Substitutions in a minibinder against a Flavobacteriales IrrE-like domain

The target is an IrrE N-terminal-like domain-containing protein from Flavobacteriales.

Target sequence: MSISKNVVDSTKTFIERNKNSFKSYPINIEEIARNERINIVEHEFNDEASGILVISDENITIGVDKNSGNERKRFTIAHELGHYVLHNERSNMFVDKVFFRKKSDGYTSKEEKIEREANYFAANILMPEKLIFQAVSNLTCDLYEDETVSKLAKDFNVSSSAMLYRLINLGVL

Starting binder sequence: SMTRAEKKKKLKKLLKKLKKVQKKLRKKWKNGDAKVYDVIYNDDDDNEDDDLKEFKKLKRKIYKLRKKL

Folding the sequences together gives this model.
């Protein structure tokens, strides 16, 4: 099921609303959460979840697994922020498993869609189109060289595979 | 050993293959394919998409061949 126009447009609107945090890379996802008045806490999830979003009358909190690496924590925050922006009216709590759902006992088709939308949001927030094109236009090295992609990934604080996929998606590769 | 003309012909074939795989990957992205987003979310090389593996392989072959030209 493809990503809807509403999700694409909501993501673009969010970036514009926070445009001062999207002027340079790497994206300061913690600053964005602060601008949105969202608390970030680290917690030991014992392999039961990778992230959680809790919405109460008093505050909004994103929990991340304290044992996660830096790039994974940043992606988890962006993913949970995606639930806040895109799915707020659907639930006051989102719990994401450490691994994606098991086959027949995993998420329903609607849950799969919601998770894909949050992942779409996270990718666009951490690797914004404008900043990717800016970084690529400044390159003096060959994008077909693996080290060039690894350098871009390091500059954006994302995994090399995530960067490679983003470059393919945007038509740069 | 290969001539320059043979290298250029091989390069053209590799670029054609790359474009086909690239098109498949972009379609998976537009359709919200879960394996595509698993790479971003979990950073798990063991569950890497087969088309992404092929893209990396072709990309390396193209890079090496271009250095010889």
């Amino acid at each position: 099921m493809s990503i809807s126009k509403n999700v694409v447009d909501s993501t673009k609107t969010f970036i514009e609303r926070n445009k001062n945090s999207f002027k340079s890379y790497p994206i300061n996802i913690e600053e964005i959460a602060r601008n949105e008045r969202i608390n970030i806490v680290e917690h030991e999830f014992n392999d039961e979840a990778s992230g959680i979003l809790v919405i109460s009358d008093e505050n909004i909190t994103i929990g991340v697994d304290k044992n996660s690496g830096n790039e994974r924590k940043r992606f988890t925050i962006a993913h949970e922020l995606g639930h806040y922006v895109l799915h707020n009216e659907r639930s006051n709590m989102f719990v994401d498993k450490v691994f994606f759902r098991k086959k027949s006992d995993g998420y329903t088709s609607k849950e799969e869609k919601i998770e894909r939308e949050a992942n779409y949001f996270a990718a666009n927030i951490l690797m914004p189109e404008k900043l990717i094109f800016q970084a690529v236009s400044n390159l003096t090295c060959d994008l077909y060289e693996d080290e060039t992609v690894s350098k871009l990934a390091k500059d954006f604080n994302v995994s090399s595979s995530a960067m490679l996929y983003r470059l393919i998606n945007l038509g740069v590769l | 050993s290969m001539t320059r003309a043979e290298k250029k012909k091989k390069l053209k074939k590799l670029l054609k293959k790359l474009k086909k795989v690239q098109k498949k990957l972009r379609k998976k992205w537009k359709n919200g394919d879960a394996k595509v987003y698993d790479v971003i979310y979990n950073d798990d090389d063991d569950n890497e998409d087969d088309d992404l593996k092929e893209f990396k392989k072709l990309k390396r072959k193209i890079y090496k061949l271009r250095k010889k030209l």

Nothing here is measured: all structures and all effects on binding are model predictions.

The first trial, Leu18Asp + Asn31Tyr + Ile40Glu + Phe55Leu, is predicted to bind far worse than the parent sequence, initially the starting binder. Binder Ile40 lies against target Phe75 and Ala162, whereas glutamate meets target Arg72 instead. Asp18 only grazes target Tyr144, Leu55 loses target Leu173, and the binder shifts. The loss of nonpolar packing probably outweighs the new contact of Tyr31 with target Met1. The parent stays.

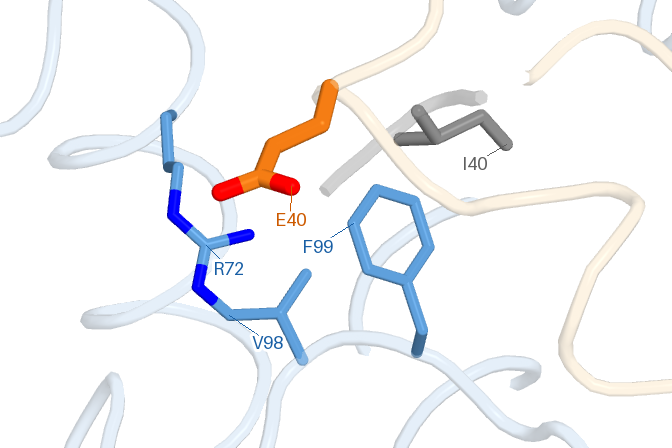
Ile40Glu near target Arg72, Val98 and Phe99, with the old binder superimposed on the new pose, the old side chain gray, the new one orange and target residues blue. Here and below, any dashes link polar atoms that lie close in one sampled model; the description keeps to bonds found in a majority of the models.

The Trp29Asn + Tyr41Ile + Leu52Trp + Arg66Ile variant is modelled as binding much less tightly and is dropped. In the parent, Trp29 rests on target Tyr120, Tyr165 and Asn169, Tyr41 on Phe75 and His79, and Leu52 on Leu164 and Tyr165, while Arg66 pairs with target Asp142. All three binder helices are altered, and with no reliable placement for the variant, the cause cannot be located.

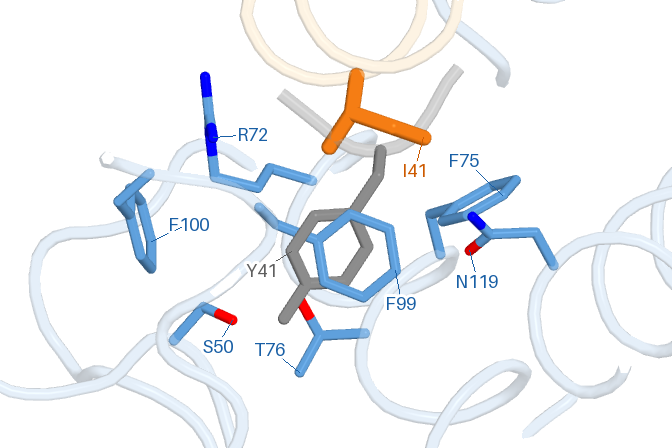
Tyr41Ile near target Arg72, Phe75 and Asn119.

One would expect Val36Ala + Leu52Gln + Lys59His + Arg60Trp to bind far more weakly than the parent sequence, which is kept. Again the model finds no convincing complex. Binder Val36 and Leu52 normally cover target Tyr165, and Lys59 and Arg60 form salt bridges with target Asp146, so the variant plausibly sacrifices both nonpolar cover and charge pairing.

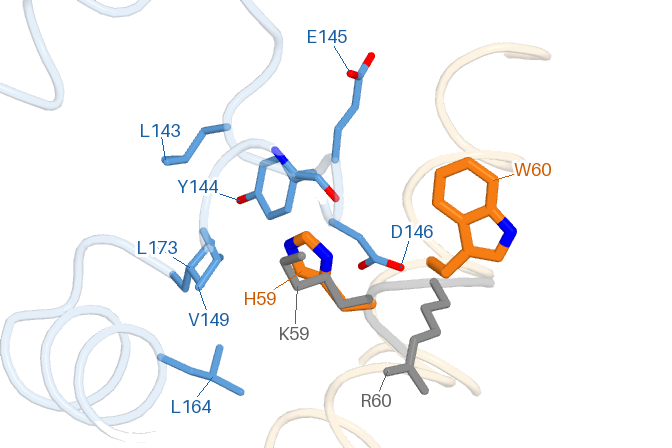
Lys59His + Arg60Trp near target Tyr144, Glu145 and Asp146.

The binder carrying Gly32Met + Lys35Ser + Ile40Met + Asn42His shows a predicted gain in affinity and becomes the parent sequence. Loop residue Gly32 offers only a backbone hydrogen bond to target Arg116, but methionine spreads across Arg116, Asn119 and Tyr120. In the second helix, Met40 keeps target Phe75 and Ala162 and adds Ala123 and Met127. Ser35 and His42 make little contact, so the reach of the two flexible methionines is the likeliest explanation.

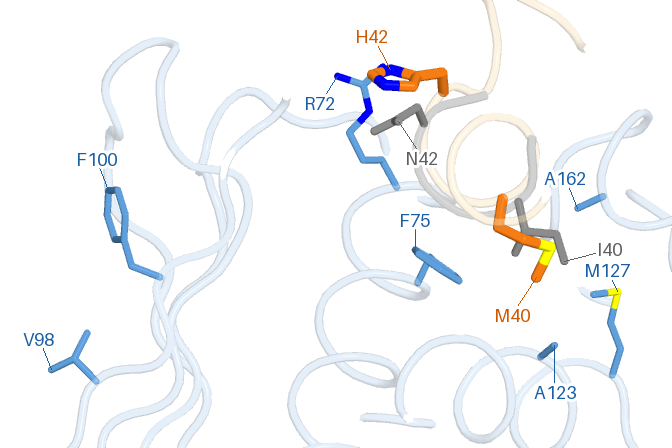
Ile40Met + Asn42His near target Arg72, Phe75, Ala123, Met127 and Ala162.

Versus this parent, Leu18Met + Tyr37Val is computed to bind better and is carried forward. Both changed sites touch less: Met18 merely brushes target Tyr144, and Val37 keeps target Asn119 but loses Phe75. Elsewhere, binder Val39 gains a backbone hydrogen bond to target Ser159 and Gln22 meets target Ile168, while other contacts lapse. The contacts do not clearly explain the result.

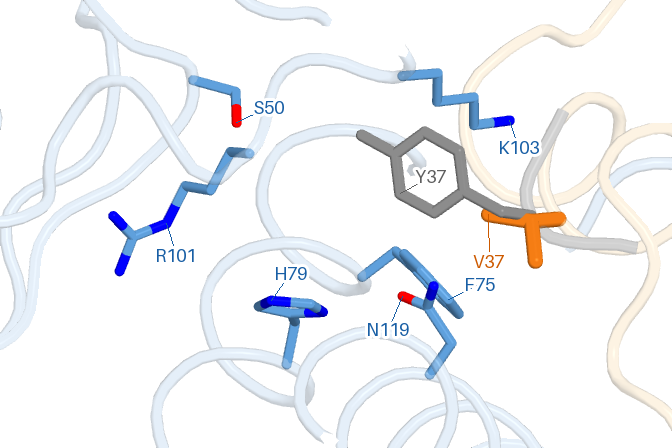
Tyr37Val near target Phe75, His79 and Asn119.

The Trp29His + Asp38Leu + Leu52Tyr + Arg60Glu variant is predicted to bind much less tightly, leaving the parent in place. In the first helix, Trp29 now spans target Ala123, Tyr165, Arg166 and Asn169; the smaller histidine retains only Tyr165. Glu60 forfeits the salt bridge to target Asp146. Tyr52 preserves the leucine's partners and position 38 makes no lasting contact either way, which points to the ring and the charge.

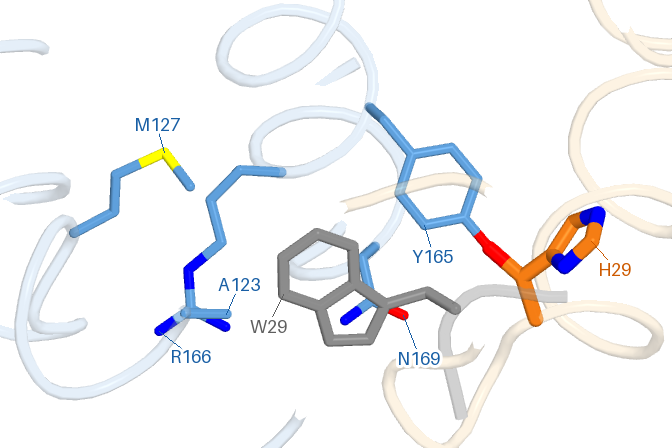
Trp29His near target Ala123, Tyr165, Arg166 and Asn169.

Arg26Tyr + Asn31Val + Asp43Lys + Lys59Met is expected to bind far more weakly and is set aside. Binder Arg26 donates hydrogen bonds to the backbone of target Ile168 and Leu173, as Lys59 does to Leu143 and Tyr144. Their replacements make none of these, and Met59, though still against target Tyr144, cannot pair with Asp146. Val31 keeps its backbone bond, and Lys43 removes a like-charge approach to target Glu71. The binder shifts, perhaps for want of its polar anchors.

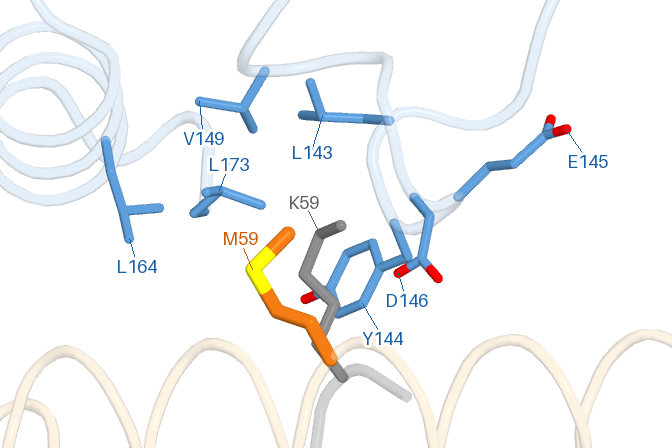
Lys59Met near target Leu143, Tyr144, Asp146 and Leu173.

With Arg26Gln + Lys30Glu + Val39Ala + Tyr41Lys, the binder shows a modelled gain in affinity and becomes the parent sequence. Gln26 keeps the hydrogen bond to the target Ile168 backbone, and Glu30 remains peripheral. Ala39 retains all the valine's contacts, with target Ser159, Ser161, Ala162 and Tyr165, while Lys41 lies along Arg72 as well as Phe75. Binder Ser35 now bonds to target Tyr165 and Met40 reaches Leu126, suggesting that the second helix seats more snugly.

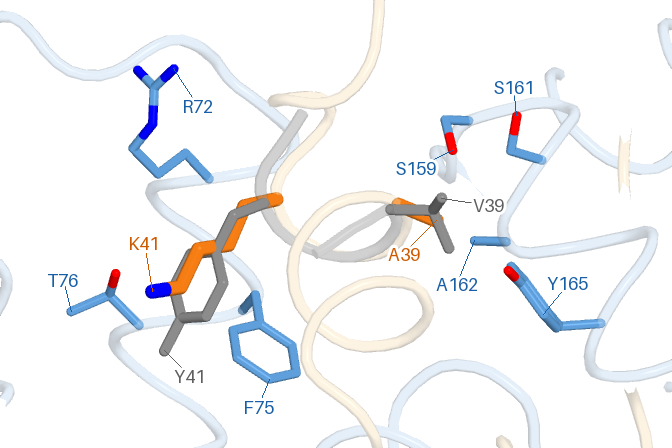
Val39Ala + Tyr41Lys near target Arg72, Phe75, Ser159, Ala162 and Tyr165.

Relative to that parent, Leu25Thr + Met32Leu + Val36Thr + Arg66Gln is predicted to bind far worse and is not kept. The first three positions retain their partners, and Arg66 is by now marginal. Both threonines, however, bring a hydroxyl to nonpolar contacts with target Tyr165, which may be costly. Binder Gln22 and Gln26 also let go of target Ile168.

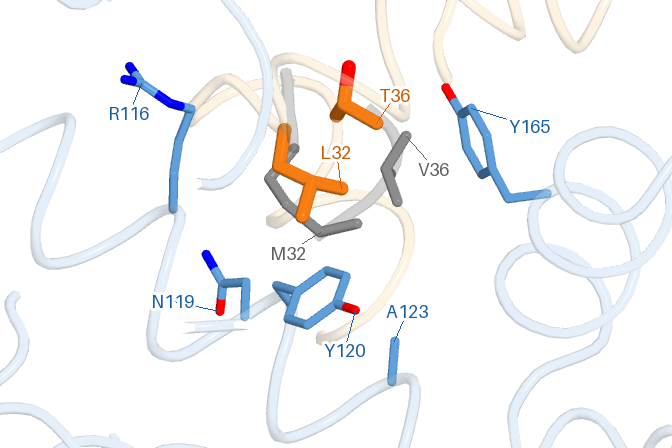
Met32Leu + Val36Thr near target Arg116, Asn119, Tyr120 and Tyr165.

The Ala39Val + Lys41Val variant is computed to bind less tightly, so the parent stands. Val39 has the same partners as alanine, and Val41 even adds target Phe99. Yet binder Trp29 loses target Met127 and Met40 loses Leu126. The branched side chains may disturb their neighbors' seating, although new hydrogen bonds elsewhere make this uncertain.

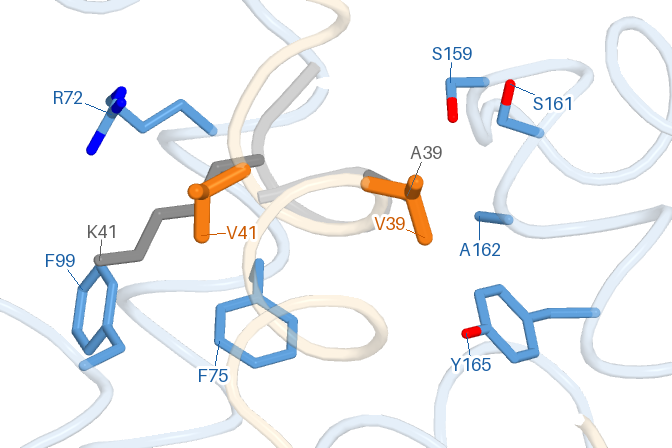
Ala39Val + Lys41Val near target Arg72, Phe75, Phe99 and Ala162.

One would expect Leu25Glu + Glu30Arg + Met32Leu + Arg60Ala to bind far more weakly, and it too is discarded. Glu25 brings a charge to a nonpolar site and loses target Tyr165, Leu32 loses target Asn119, and Ala60 cannot pair with target Asp146. Arg30 stays peripheral. Binder Trp29 and Met40 both leave target Met127, so the damage appears to spread beyond the substituted sites.

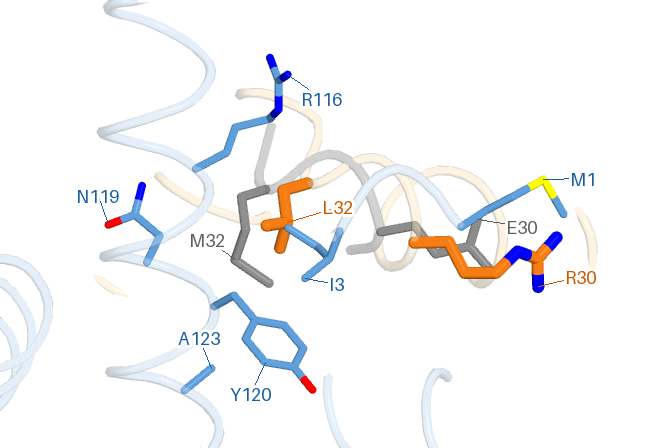
Met32Leu + Glu30Arg near target Met1, Ile3, Arg116, Asn119 and Tyr120.

The binder carrying Val36Thr + Ala39His + His42Gln + Arg60His shows a predicted loss of affinity and is passed over. Alanine nestles against target Ala162 and Tyr165, but His39, probably too bulky, only skims Ser159 and Ser161 and lacks the backbone hydrogen bond. His60 exchanges the salt bridge with target Asp146 for a hydrogen bond. Thr36 stays on target Tyr165, and Gln42 trades packing on Glu71 and Ser159 for a bond to Arg72.

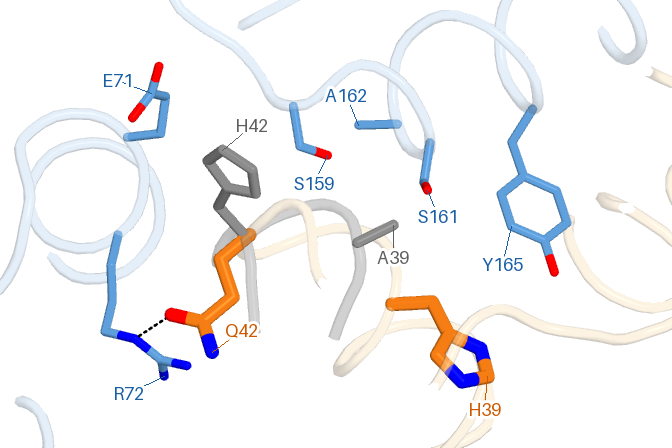
Ala39His + His42Gln near target Glu71, Arg72, Ser159 and Ser161.

Against the same parent, Gln22Val + Trp29Thr + Ser35Ile + Met40Leu is modelled as binding far worse and is dropped. Thr29 loses target Ala123, Met127 and Arg166, and Leu40 hardly reaches even Phe75, which suggests that shape matters there as well as hydrophobicity. Val22 and Ile35 give up hydrogen bonds to target Leu173 and Tyr165, respectively, and the binder moves.

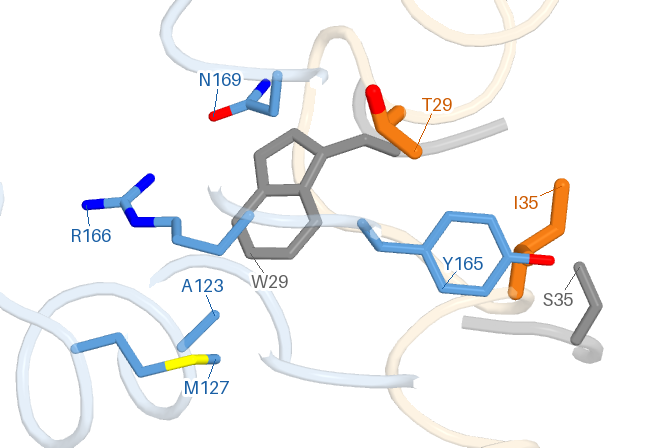
Trp29Thr + Ser35Ile near target Ala123, Met127, Tyr165 and Asn169.

The Asp44Val + Phe55Gln + Ile62Leu + Tyr63Asn variant is predicted to bind less tightly and is not retained. In the loop, Val44 loses a hydrogen bond to target Ser161. In the third helix, Phe55 covers target Leu164, Ile168 and Leu173, whereas glutamine touches only Ile168. Leu62 and Asn63 still meet target Tyr144, and Asn63 keeps the bond to Glu145 but leaves Asp142. Reduced aromatic packing is a plausible cause.

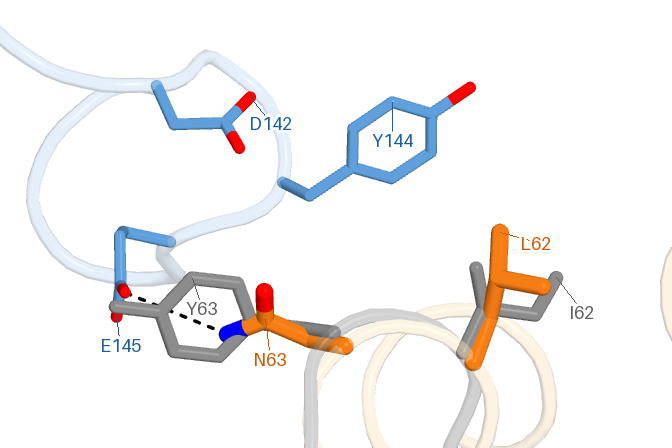
Tyr63Asn + Ile62Leu near target Asp142, Tyr144 and Glu145.

Ala39Met + Lys59His + Arg60Tyr + Ile62Trp is expected to bind far more weakly, and the parent remains. Both salt bridges to target Asp146 disappear, along with the bonds from Lys59 to the target backbone. Trp62 finds only target Tyr144, as isoleucine does. Met39 loses target Ala162 and binder Ser35 loses its bond to Tyr165, consistent with crowding beneath the second helix.

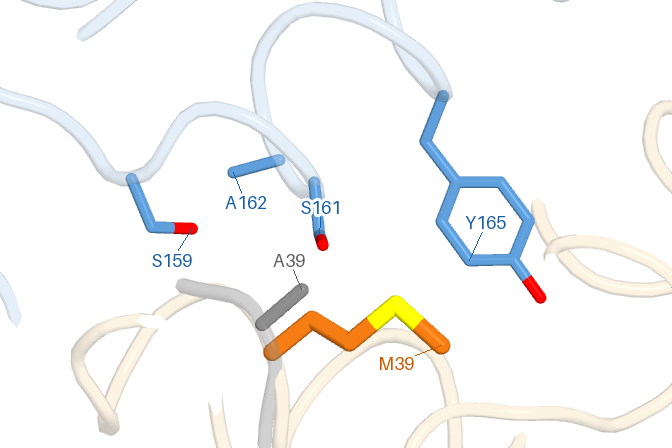
Ala39Met near target Ser159, Ser161, Ala162 and Tyr165.

The best design combines the substitutions of the fourth, fifth and eighth trials. It is predicted to bind far better than the starting binder, with a confidently modelled interface.

Final binder sequence: SMTRAEKKKKLKKLLKKMKKVQKKLQKKWENMDASVVDAMKHDDDDNEDDDLKEFKKLKRKIYKLRKKL

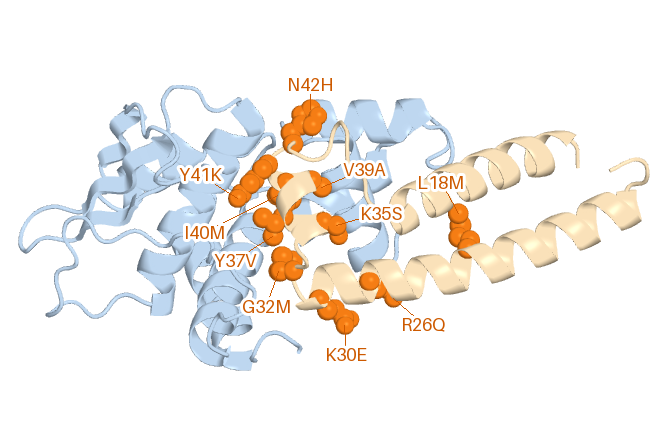
The final complex, with the target pale blue, the binder pale orange and side chains that differ from the start as orange spheres.

Because substitutions always come in groups, each positional preference is an inference. The predictions favor nonpolar cover of the target helix bearing Leu164, Tyr165 and Ile168, supplied by binder Leu25, Val36, Leu52 and Phe55, with the large ring of Trp29 extending to target Met127 and Asn169. They favor methionine at binder position 32, across target Arg116 and Tyr120, and at 40, between target Phe75 and Met127. Binder position 39 suits a small residue, and 41 a long, flexible one such as lysine.

Around this core, the predictions favor binder Lys59 and Arg60 opposite target Asp146, Ile62 and Tyr63 against target Tyr144, and hydrogen-bond donors at binder positions 22 and 26 for the target backbone at Leu173 and Ile168. They disfavor shrinking Trp29, enlarging Ala39, removing the positive charge at 59 or 60, and placing polar or charged groups at binder positions 25, 36, 40 and 55.